# Nanobody design against an Anaerolineaceae sulfotransferase family protein

The target is a sulfotransferase family protein from unclassified Anaerolineaceae.

Target sequence, possibly a single domain: MTSLRSVMKRLLGGNTFITVVSGLPRSGTSMMMSALRAGGMPLLVDGIREADANNPKGYFEYERVKKLPVGDTEWLKSAEGKALKIISALLEYLPDANQYRVIFMERDIDEILKSQKRMLARSGTKKDDAVSDEDMRRYFQAHLEEVHSLLEARDWLKVTYVSYNDILRNPVREFQRVAKFLEGRVEPALMTAVVDPTLYREKINGDR

Starting nanobody, numbered sequentially along the chain: EVQLVESGGGLVQAGGSLRLSCVASGIIDPFSQMAWYRQPPGNERDWVATIDLGSQDEADSVKGRFTVSRDNAKNTLYLQMNSLEPEDTATYYCWDLDDKIWGQGTLVTVSS

Modelled complex:
């Protein structure tokens, strides 16, 4: 006999998942973490730090993820129902004992390169003249191909790709798509307001 | 084929400094994500610092004391360790996140 508790578990999503925000640096992962938080998603973070010229990695870090390559994975059970940021190189270490929904942020590689150069210039860090932009682009392209293949091959890593530029152009549509991917666990209107809070007010007041 | 060789370990008094080096013996992509890990005697390997794409991140336990850096012209990753404490005693390993290659390790012993 099916109990009321069993019915409630099915209705409330009996398969819990971990939300993972990933991508190359400067691809918009911190923006997505901020939007998910505004949309009501609990975050797994050590603390919320401001990015600055001396620490450009920015917000929403959870240090324990750095131990994934050495087999430190038991804590992932406590990440169920939450979102955390994991850099793309570490996605391969996510064990199949958990279910994951990966929001993989994408951005034009040339824009990423330009953003990183500005960040390095602001920090006073000297760029290594032995490395060309073309070599950097080749590295990023090869790395992304590997990551995309990994994400498509592993059925415990369900993925959606989200363009940084598409969010800037149409945050309403993109955050509605993200909310659907997360089975309605976030409020897309609240996510949209964080990125462009004037978008709705201008439509309402534009007839004066 | 890439091999990673660490050096610069040794015996040092508490409060002292050491600089570890990790030299790659092949062509390493200059944007490969690289890291330092350490294994204290009788303990599991733990994360120390990562460098990628022009940014650096150090474990909270060493932040302000340890600094990771790289010199791509020399295919070398560095770990500058200042204000060493006995708890920093460990074998330090270099790790290439992209190629998944460990170095052999270099022992650091910090005496009190």
């Amino acid at each position: 006999m099916t109990s009321l508790r069993s019915v409630m578990k099915r209705l409330l999503g009996g398969n819990t998942f971990i939300t993972v925000v990933s991508g190359l640096p400067r691809s918009g992962t911190s923006m997505m973490m901020s939007a998910l938080r505004a949309g009501g998603m609990p975050l797994l973070v050590d603390g919320i730090r401001e990015a600055d010229a001396n620490n450009p990695k920015g917000y929403f870090e959870y240090e324990r993820v750095k131990k994934l390559p050495v087999g430190d994975t038991e804590w992932l059970k406590s990440a169920e129902g939450k979102a955390l940021k994991i850099i793309s190189a570490l996605l391969e270490y996510l064990p199949d004992a958990n279910q994951y929904r990966v929001i993989f942020m994408e951005r034009d590689i040339d824009e990423i390169l330009k953003s990183q150069k500005r960040m390095l210039a602001r920090s006073g860090t000297k760029k290594d003249d032995a490395v060309s932009d073309e070599d950097m682009r080749r590295y990023f392209q090869a790395h992304l191909e590997e990551v995309h293949s990994l994400l498509e091959a592993r059925d415990w890593l369900k993925v959606t790709y989200v363009s940084y530029n598409d969010i800037l152009r149409n945050p309403v549509r993109e955050f509605q798509r993200v909310a659907k991917f997360l089975e309605g666990r976030v409020e897309p209107a609240l996510m949209t307001a964080v990125v462009d809070p004037t978008l709705y007010r201008e439509k309402i007041n534009g007839d004066r | 084929e890439v091999q990673l060789v660490e050096s610069g370990g040794g015996l040092v008094q508490a409060g002292g400094s050491l600089r570890l080096s990790c030299v790659a013996s092949g062509i390493i992509d200059p944007f490969s994500q690289m890291a330092w890990y350490r294994q204290p005697p009788g303990n599991e390997r733990d994360w120390v610092a990562t460098i990628d794409l022009g940014s650096q991140d150090e474990a909270d336990s060493v932040k302000g004391r340890f600094t990771v850096s790289r010199d791509n012209a020399k295919n070398t990753l560095y770990l500058q360790m200042n204000s060493l404490e006995p708890e920093d005693t460990a074998t330090y390993y270099c790790w290439d996140l992209d190629d998944k290659i460990w170095g052999q390790g270099t022992l650091v012993t910090v005496s009190s």

All structures and binding outcomes here are computed predictions, not measurements.

## 1. S32V

Replacing Ser32 in the binder's CDR1 with valine gives a large predicted loss against the starting design, which stays the incumbent. The serine only grazes the target's Tyr139, and the variant cannot be placed reliably on the target. So faint a contact does not explain the drop, though a branched, nonpolar side chain may disturb the loop.

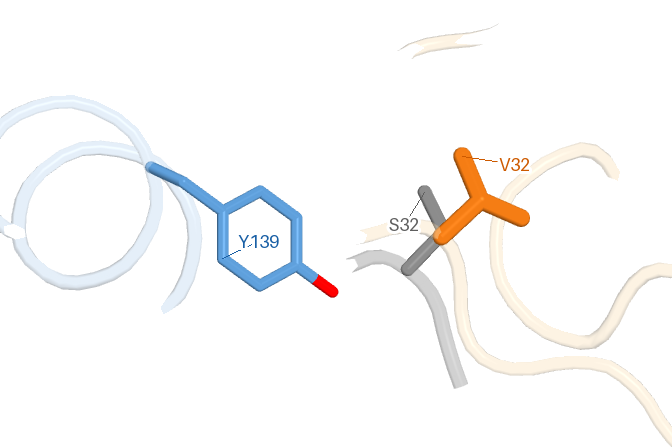
S32V beside the target's Tyr139, with the old side chain gray, the new one orange and target residues blue. In every panel, a dashed line is a polar contact in that particular model; the discussion ignores those that don't recur across predictions.

## 2. A59Y

With tyrosine in place of Ala59 in CDR2, the modelled interaction gets much weaker. The alanine sits at the edge of contact with the target's Glu63, and the variant has no dependable binding pose. There may be too little room for a ring here, where the binder's neighboring Asp60 makes a backbone hydrogen bond to Glu63.

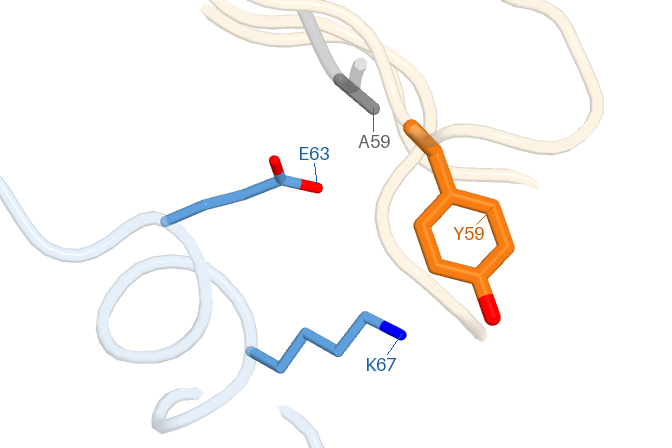
A59Y with the target's Glu63 and Lys67.

## 3. D29I/W95T/L97I

One substitution in CDR1 and two in CDR3 together give a predicted loss. In the incumbent, Asp29 rests against the target's Tyr139, Trp95 lies on Pro69, and Leu97 brushes Ile87, Ala89 and Leu90. The variant's placement is too uncertain to read new contacts. Giving up a broad indole for a small threonine is a plausible cost, but the substitutions cannot be separated.

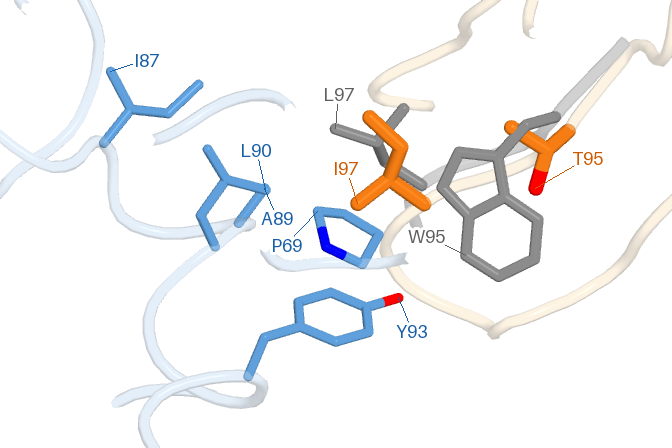
L97I and W95T near the target's Pro69, Ile87, Ala89, Leu90 and Tyr93.

## 4. F31T/L53M/D98E

This variant changes a residue in each CDR, and the modelled interaction weakens. Thr31 keeps phenylalanine's contacts with the target's Met136 and Tyr139 but loses Val131 and the backbone hydrogen bond to Tyr139. Met53 touches Met136 instead of Pro25 and Phe140. Glu98 gives up aspartate's hydrogen bond and packing with Tyr139 and comes near the target's Glu146, a like charge. Any of these could contribute.

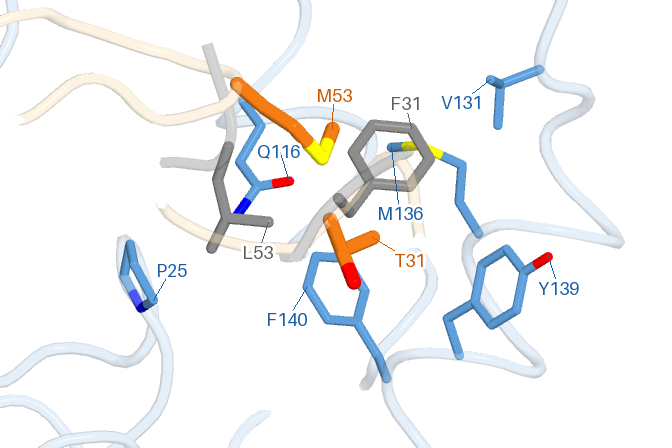
F31T and L53M among the target's Pro25, Val131, Met136, Tyr139 and Phe140.

## 5. D98E

Taken alone, this CDR3 substitution also gives a predicted loss. Glu98 still lies against the target's Tyr139, but the hydrogen bond made by Asp98 is gone. The charge is the same, so the extra methylene probably puts the carboxylate out of position.

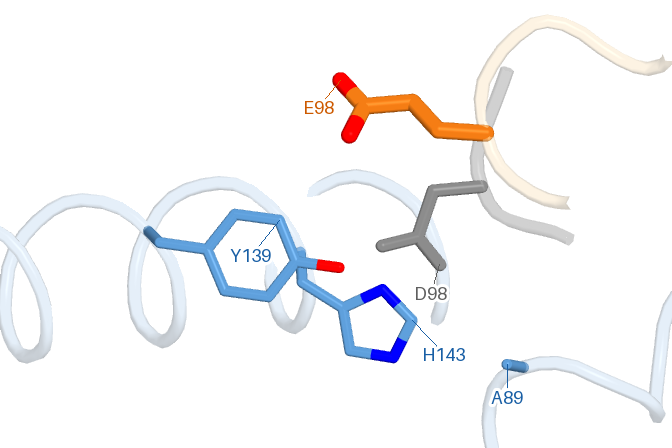
D98E with the target's Ala89, Tyr139 and His143.

## 6. L53R

Arginine at CDR2 position 53 leaves the modelled interaction about the same, and the starting design remains the incumbent. Leucine's contacts with the target's Pro25 and Phe140 give way to one with Met136. Elsewhere, the binder's Asp60 meets the target's Ile48, and like-charge encounters involving the binder's Asp60 and Lys63 disappear. Arginine's long aliphatic stem may stand in for leucine, or the changes may simply offset each other.

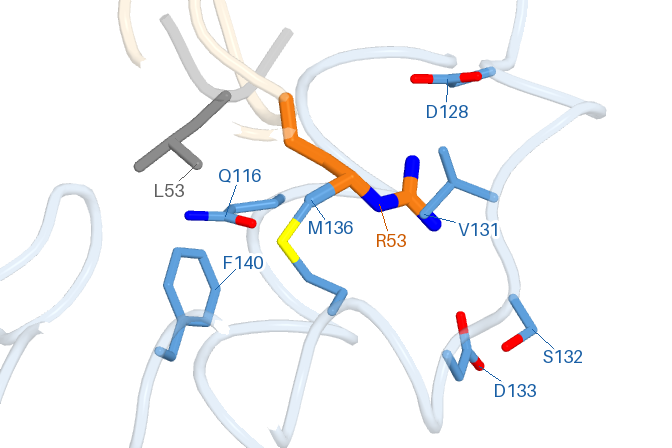
L53R near the target's Gln116, Asp128, Val131, Met136 and Phe140.

## 7. F31D/A59H/K100N

A large predicted loss follows from these substitutions, one per CDR. No trustworthy pose emerges, so only the old contacts can guide us. Asp31 puts a charge where phenylalanine met the target's Val131, Met136 and Tyr139. His59 adds bulk near Glu63, and neutral Asn100 cannot replace lysine's salt bridge to Glu92. All are plausible liabilities, and none is isolated.

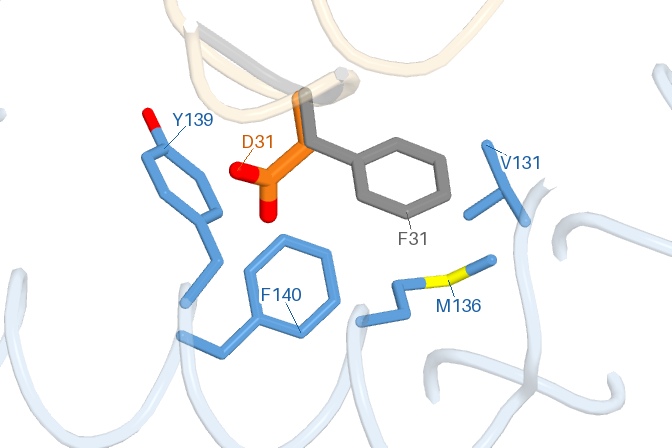
F31D laid onto the incumbent's pose, with the target's Val131, Met136, Tyr139 and Phe140.

## 8. F31W

Enlarging CDR1's Phe31 to tryptophan makes the modelled interaction weaker. Trp31 retains the target's Met136 and Tyr139, including the backbone hydrogen bond, but no longer contacts Val131. The larger ring seems to fit this hydrophobic patch less well.

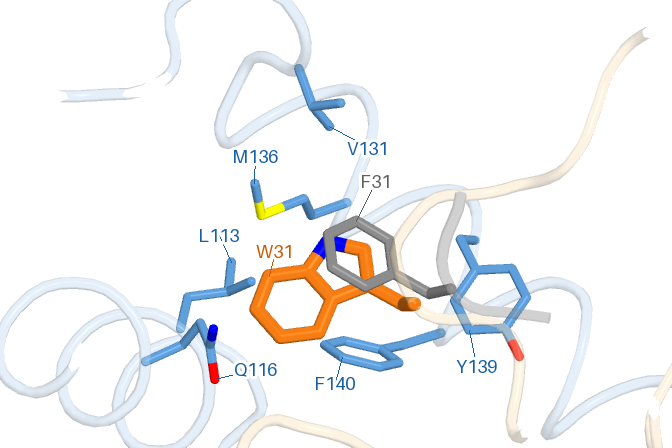
F31W with the target's Val131, Met136, Tyr139 and Phe140.

## 9. F31L

Leucine at the same position brings a predicted gain, and this variant becomes the incumbent. Leu31 keeps the target's Val131, Met136 and Tyr139 and adds Asp135. The gain comes despite losing the backbone hydrogen bond and the contact between the binder's Asp29 and Tyr139. A like-charge approach of the binder's Lys63 to the target's Arg49 also goes. A flexible aliphatic side chain may settle against this helix more easily than a flat ring.

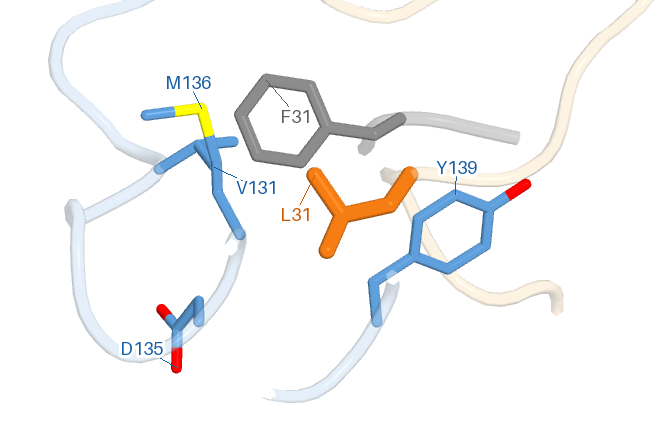
F31L against the target's Val131, Asp135, Met136 and Tyr139.

## 10. Q33I

The modelled interaction gets stronger again with isoleucine replacing Gln33 in CDR1, and the substitution is carried forward. Glutamine only skims the target's Ile87, Ala89 and Tyr139, and isoleucine only skims the last two. The benefit may be indirect, through loop shape, since Leu31 recovers the backbone hydrogen bond to Tyr139 and Asp29 touches that ring again. The binder's Lys100 packs less closely against the target's Glu92.

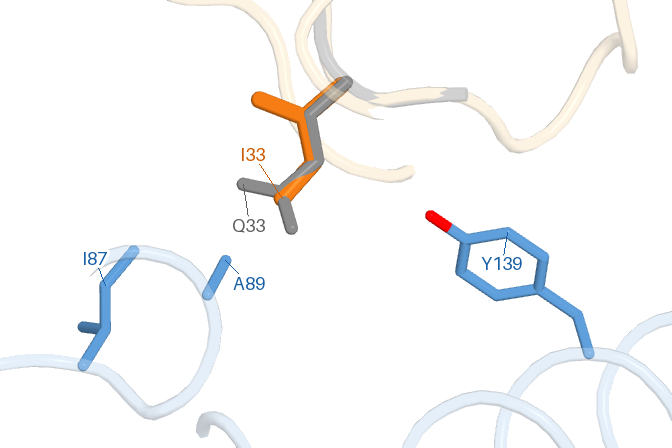
Q33I near the target's Ile87, Ala89 and Tyr139.

## 11. L31P

Putting proline at CDR1 position 31 causes a large predicted loss. Leucine's packing with the target's Val131, Met136 and Tyr139 disappears along with the backbone hydrogen bond, and Pro31 holds no lasting contact. The binder's Asp46 also loses packing against the target's Lys67. Proline is short, restricts the backbone and has no amide hydrogen, all likely drawbacks here.

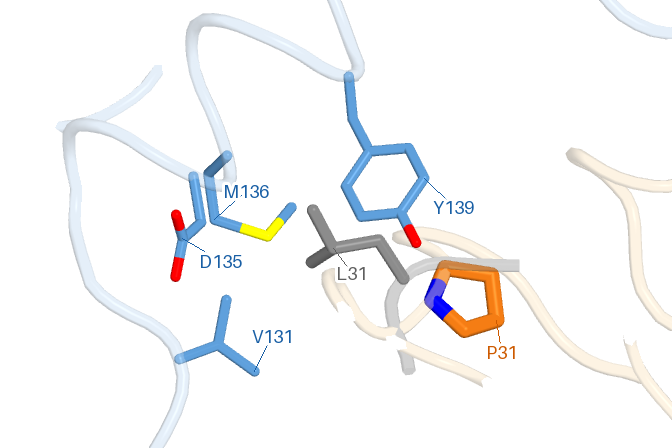
L31P with the target's Val131, Asp135, Met136 and Tyr139.

## 12. L53G

Removing the side chain of CDR2's Leu53 makes the modelled interaction much weaker. Leucine lies against the target's Phe140, whereas glycine scarcely reaches Leu120, and the binder shifts. New contacts from its Leu31 to Phe140, Asp52 to Pro25 and Lys100 to Glu92 do not compensate. Since arginine is tolerated here, the position seems to need a side chain to fill space or steady the loop, though not necessarily leucine.

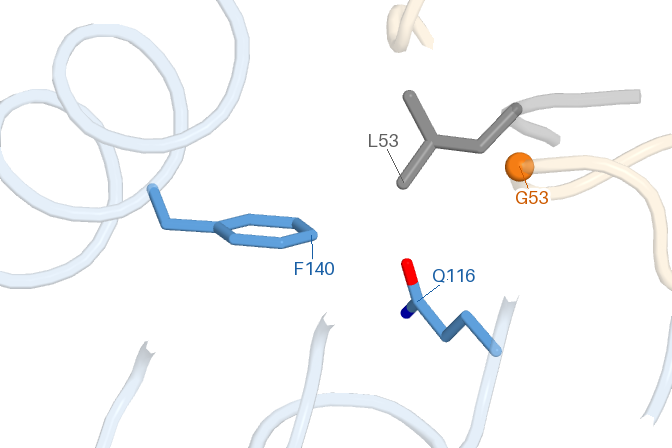
L53G with the target's Gln116 and Phe140.

## 13. G54F

Phenylalanine in place of the adjacent Gly54 yields a predicted gain and a new incumbent. Glycine hardly meets the target's Leu120, while the ring nestles against Gln116, Leu120, Met136 and Phe140. The binder's Leu53 gives up Phe140 and picks up Lys127 and Val131. The likely explanation is that the ring fills a largely hydrophobic space that glycine leaves open.

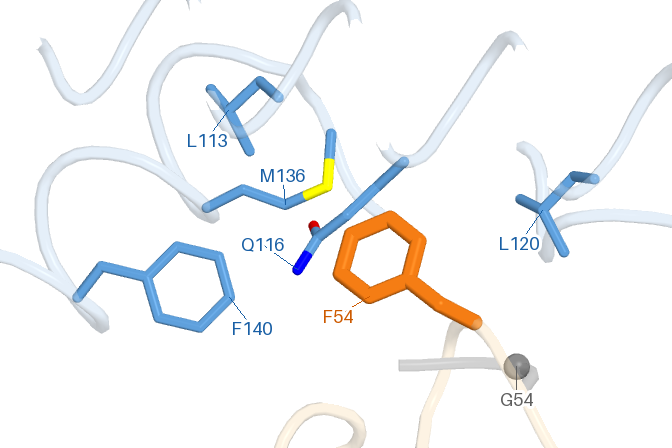
G54F among the target's Leu113, Gln116, Leu120, Met136 and Phe140.

## 14. F54Y

Adding a hydroxyl to that CDR2 ring weakens the modelled interaction. Tyr54 keeps the target's Gln116, Leu120 and Phe140 but trades Met136 for Pro25, and the binder's Leu53 loses Val131. The hydroxyl finds no hydrogen bond with the target, so it may be costly to bury or may nudge the ring aside.

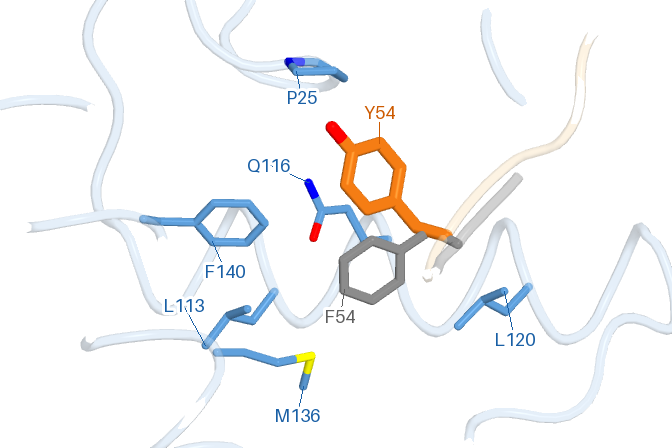
F54Y with the target's Pro25, Gln116, Leu120, Met136 and Phe140.

## 15. S32D/L53V/S55G

One CDR1 and two CDR2 substitutions combine for a predicted gain, and all are carried forward. Asp32, like serine, only grazes the target's Tyr139, and position 55 has no persistent contact before or after. Val53 drops leucine's contacts with Lys127, Asp128 and Val131, keeps Met136, and adds Phe140 and a backbone hydrogen bond to Gln116.

The binder's Phe54 exchanges Leu120 and Met136 for Pro25 and Arg26, while Leu31 gains Asp135 and Asp29 leaves Tyr139. A smaller residue at 53 and a flexible glycine at 55 may let CDR2 reseat, but the gain belongs to the whole set.

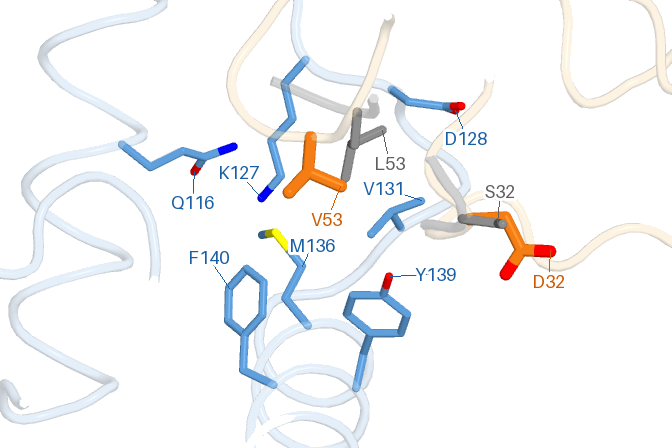
L53V and S32D near the target's Gln116, Lys127, Val131, Met136, Tyr139 and Phe140.

## 16. L31F/D32L/F54Y

Changing two CDR1 residues and the CDR2 ring produces a large predicted loss, so the incumbent stands. Phe31 reproduces leucine's contacts, while Leu32 loses aspartate's light touch on the target's Tyr139. Tyr54 holds Gln116 and Phe140 but lets go of Pro25, Arg26, Ile112 and Met119.

The binder also loses Val53's hydrogen bond to Gln116 and the packing of Leu97 with Ala89 and Asp98 with Tyr139. Earlier comparisons disfavor both Phe31 and Tyr54, but each substitution's share here is unknown.

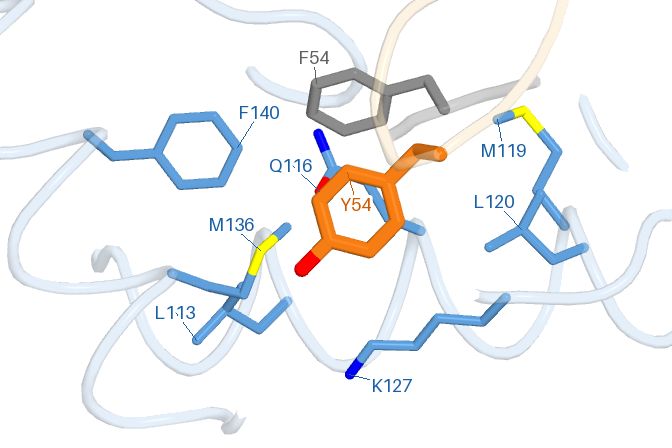
F54Y with the target's Gln116, Met119, Leu120 and Phe140.

## The final design

The best design is variant 15, which carries F31L/S32D/Q33I/L53V/G54F/S55G. Its interface is confidently modelled and represents a large predicted gain over the start.

Final sequence: EVQLVESGGGLVQAGGSLRLSCVASGIIDPLDIMAWYRQPPGNERDWVATIDVFGQDEADSVKGRFTVSRDNAKNTLYLQMNSLEPEDTATYYCWDLDDKIWGQGTLVTVSS

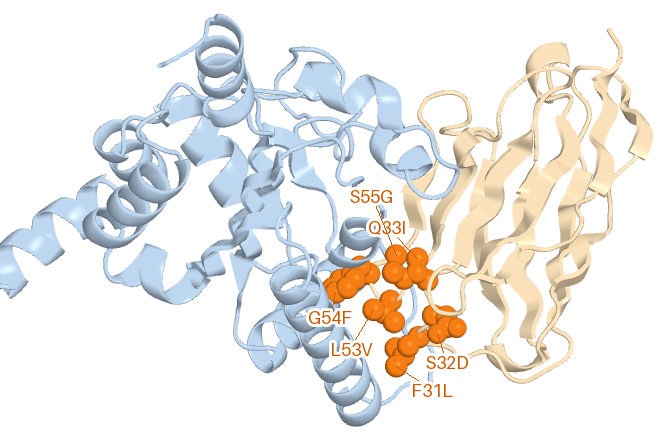
The final complex, with the target pale blue, the binder pale orange and side chains that differ from the start shown as orange spheres.

## What this target wants

The predictions favor hydrophobic side chains of the right size. Leucine at binder position 31 covers the target's Val131, Asp135, Met136 and Tyr139, with a backbone hydrogen bond to the tyrosine. Phenylalanine at 54 sits among Pro25, Arg26, Ile112, Gln116, Met119 and Phe140. Position 53 needs a side chain, with valine favored in combination with Asp32 and Gly55, and isoleucine at 33 seems to help indirectly. At 98, short aspartate suits the hydrogen bond to Tyr139.

Other contacts persist without being tested individually. The binder's Asp46 and Lys100 form salt bridges with the target's Lys67 and Glu92, and its Tyr37, Trp47, Trp95 and Trp102 line the target's surface from Glu63 to Val70.

The predictions argue against proline or tryptophan at 31, valine at 32, glycine at 53, tyrosine at 54 or 59, and glutamate at 98. Positions 32 and 59 deserve care, since both are sensitive despite making almost no contact.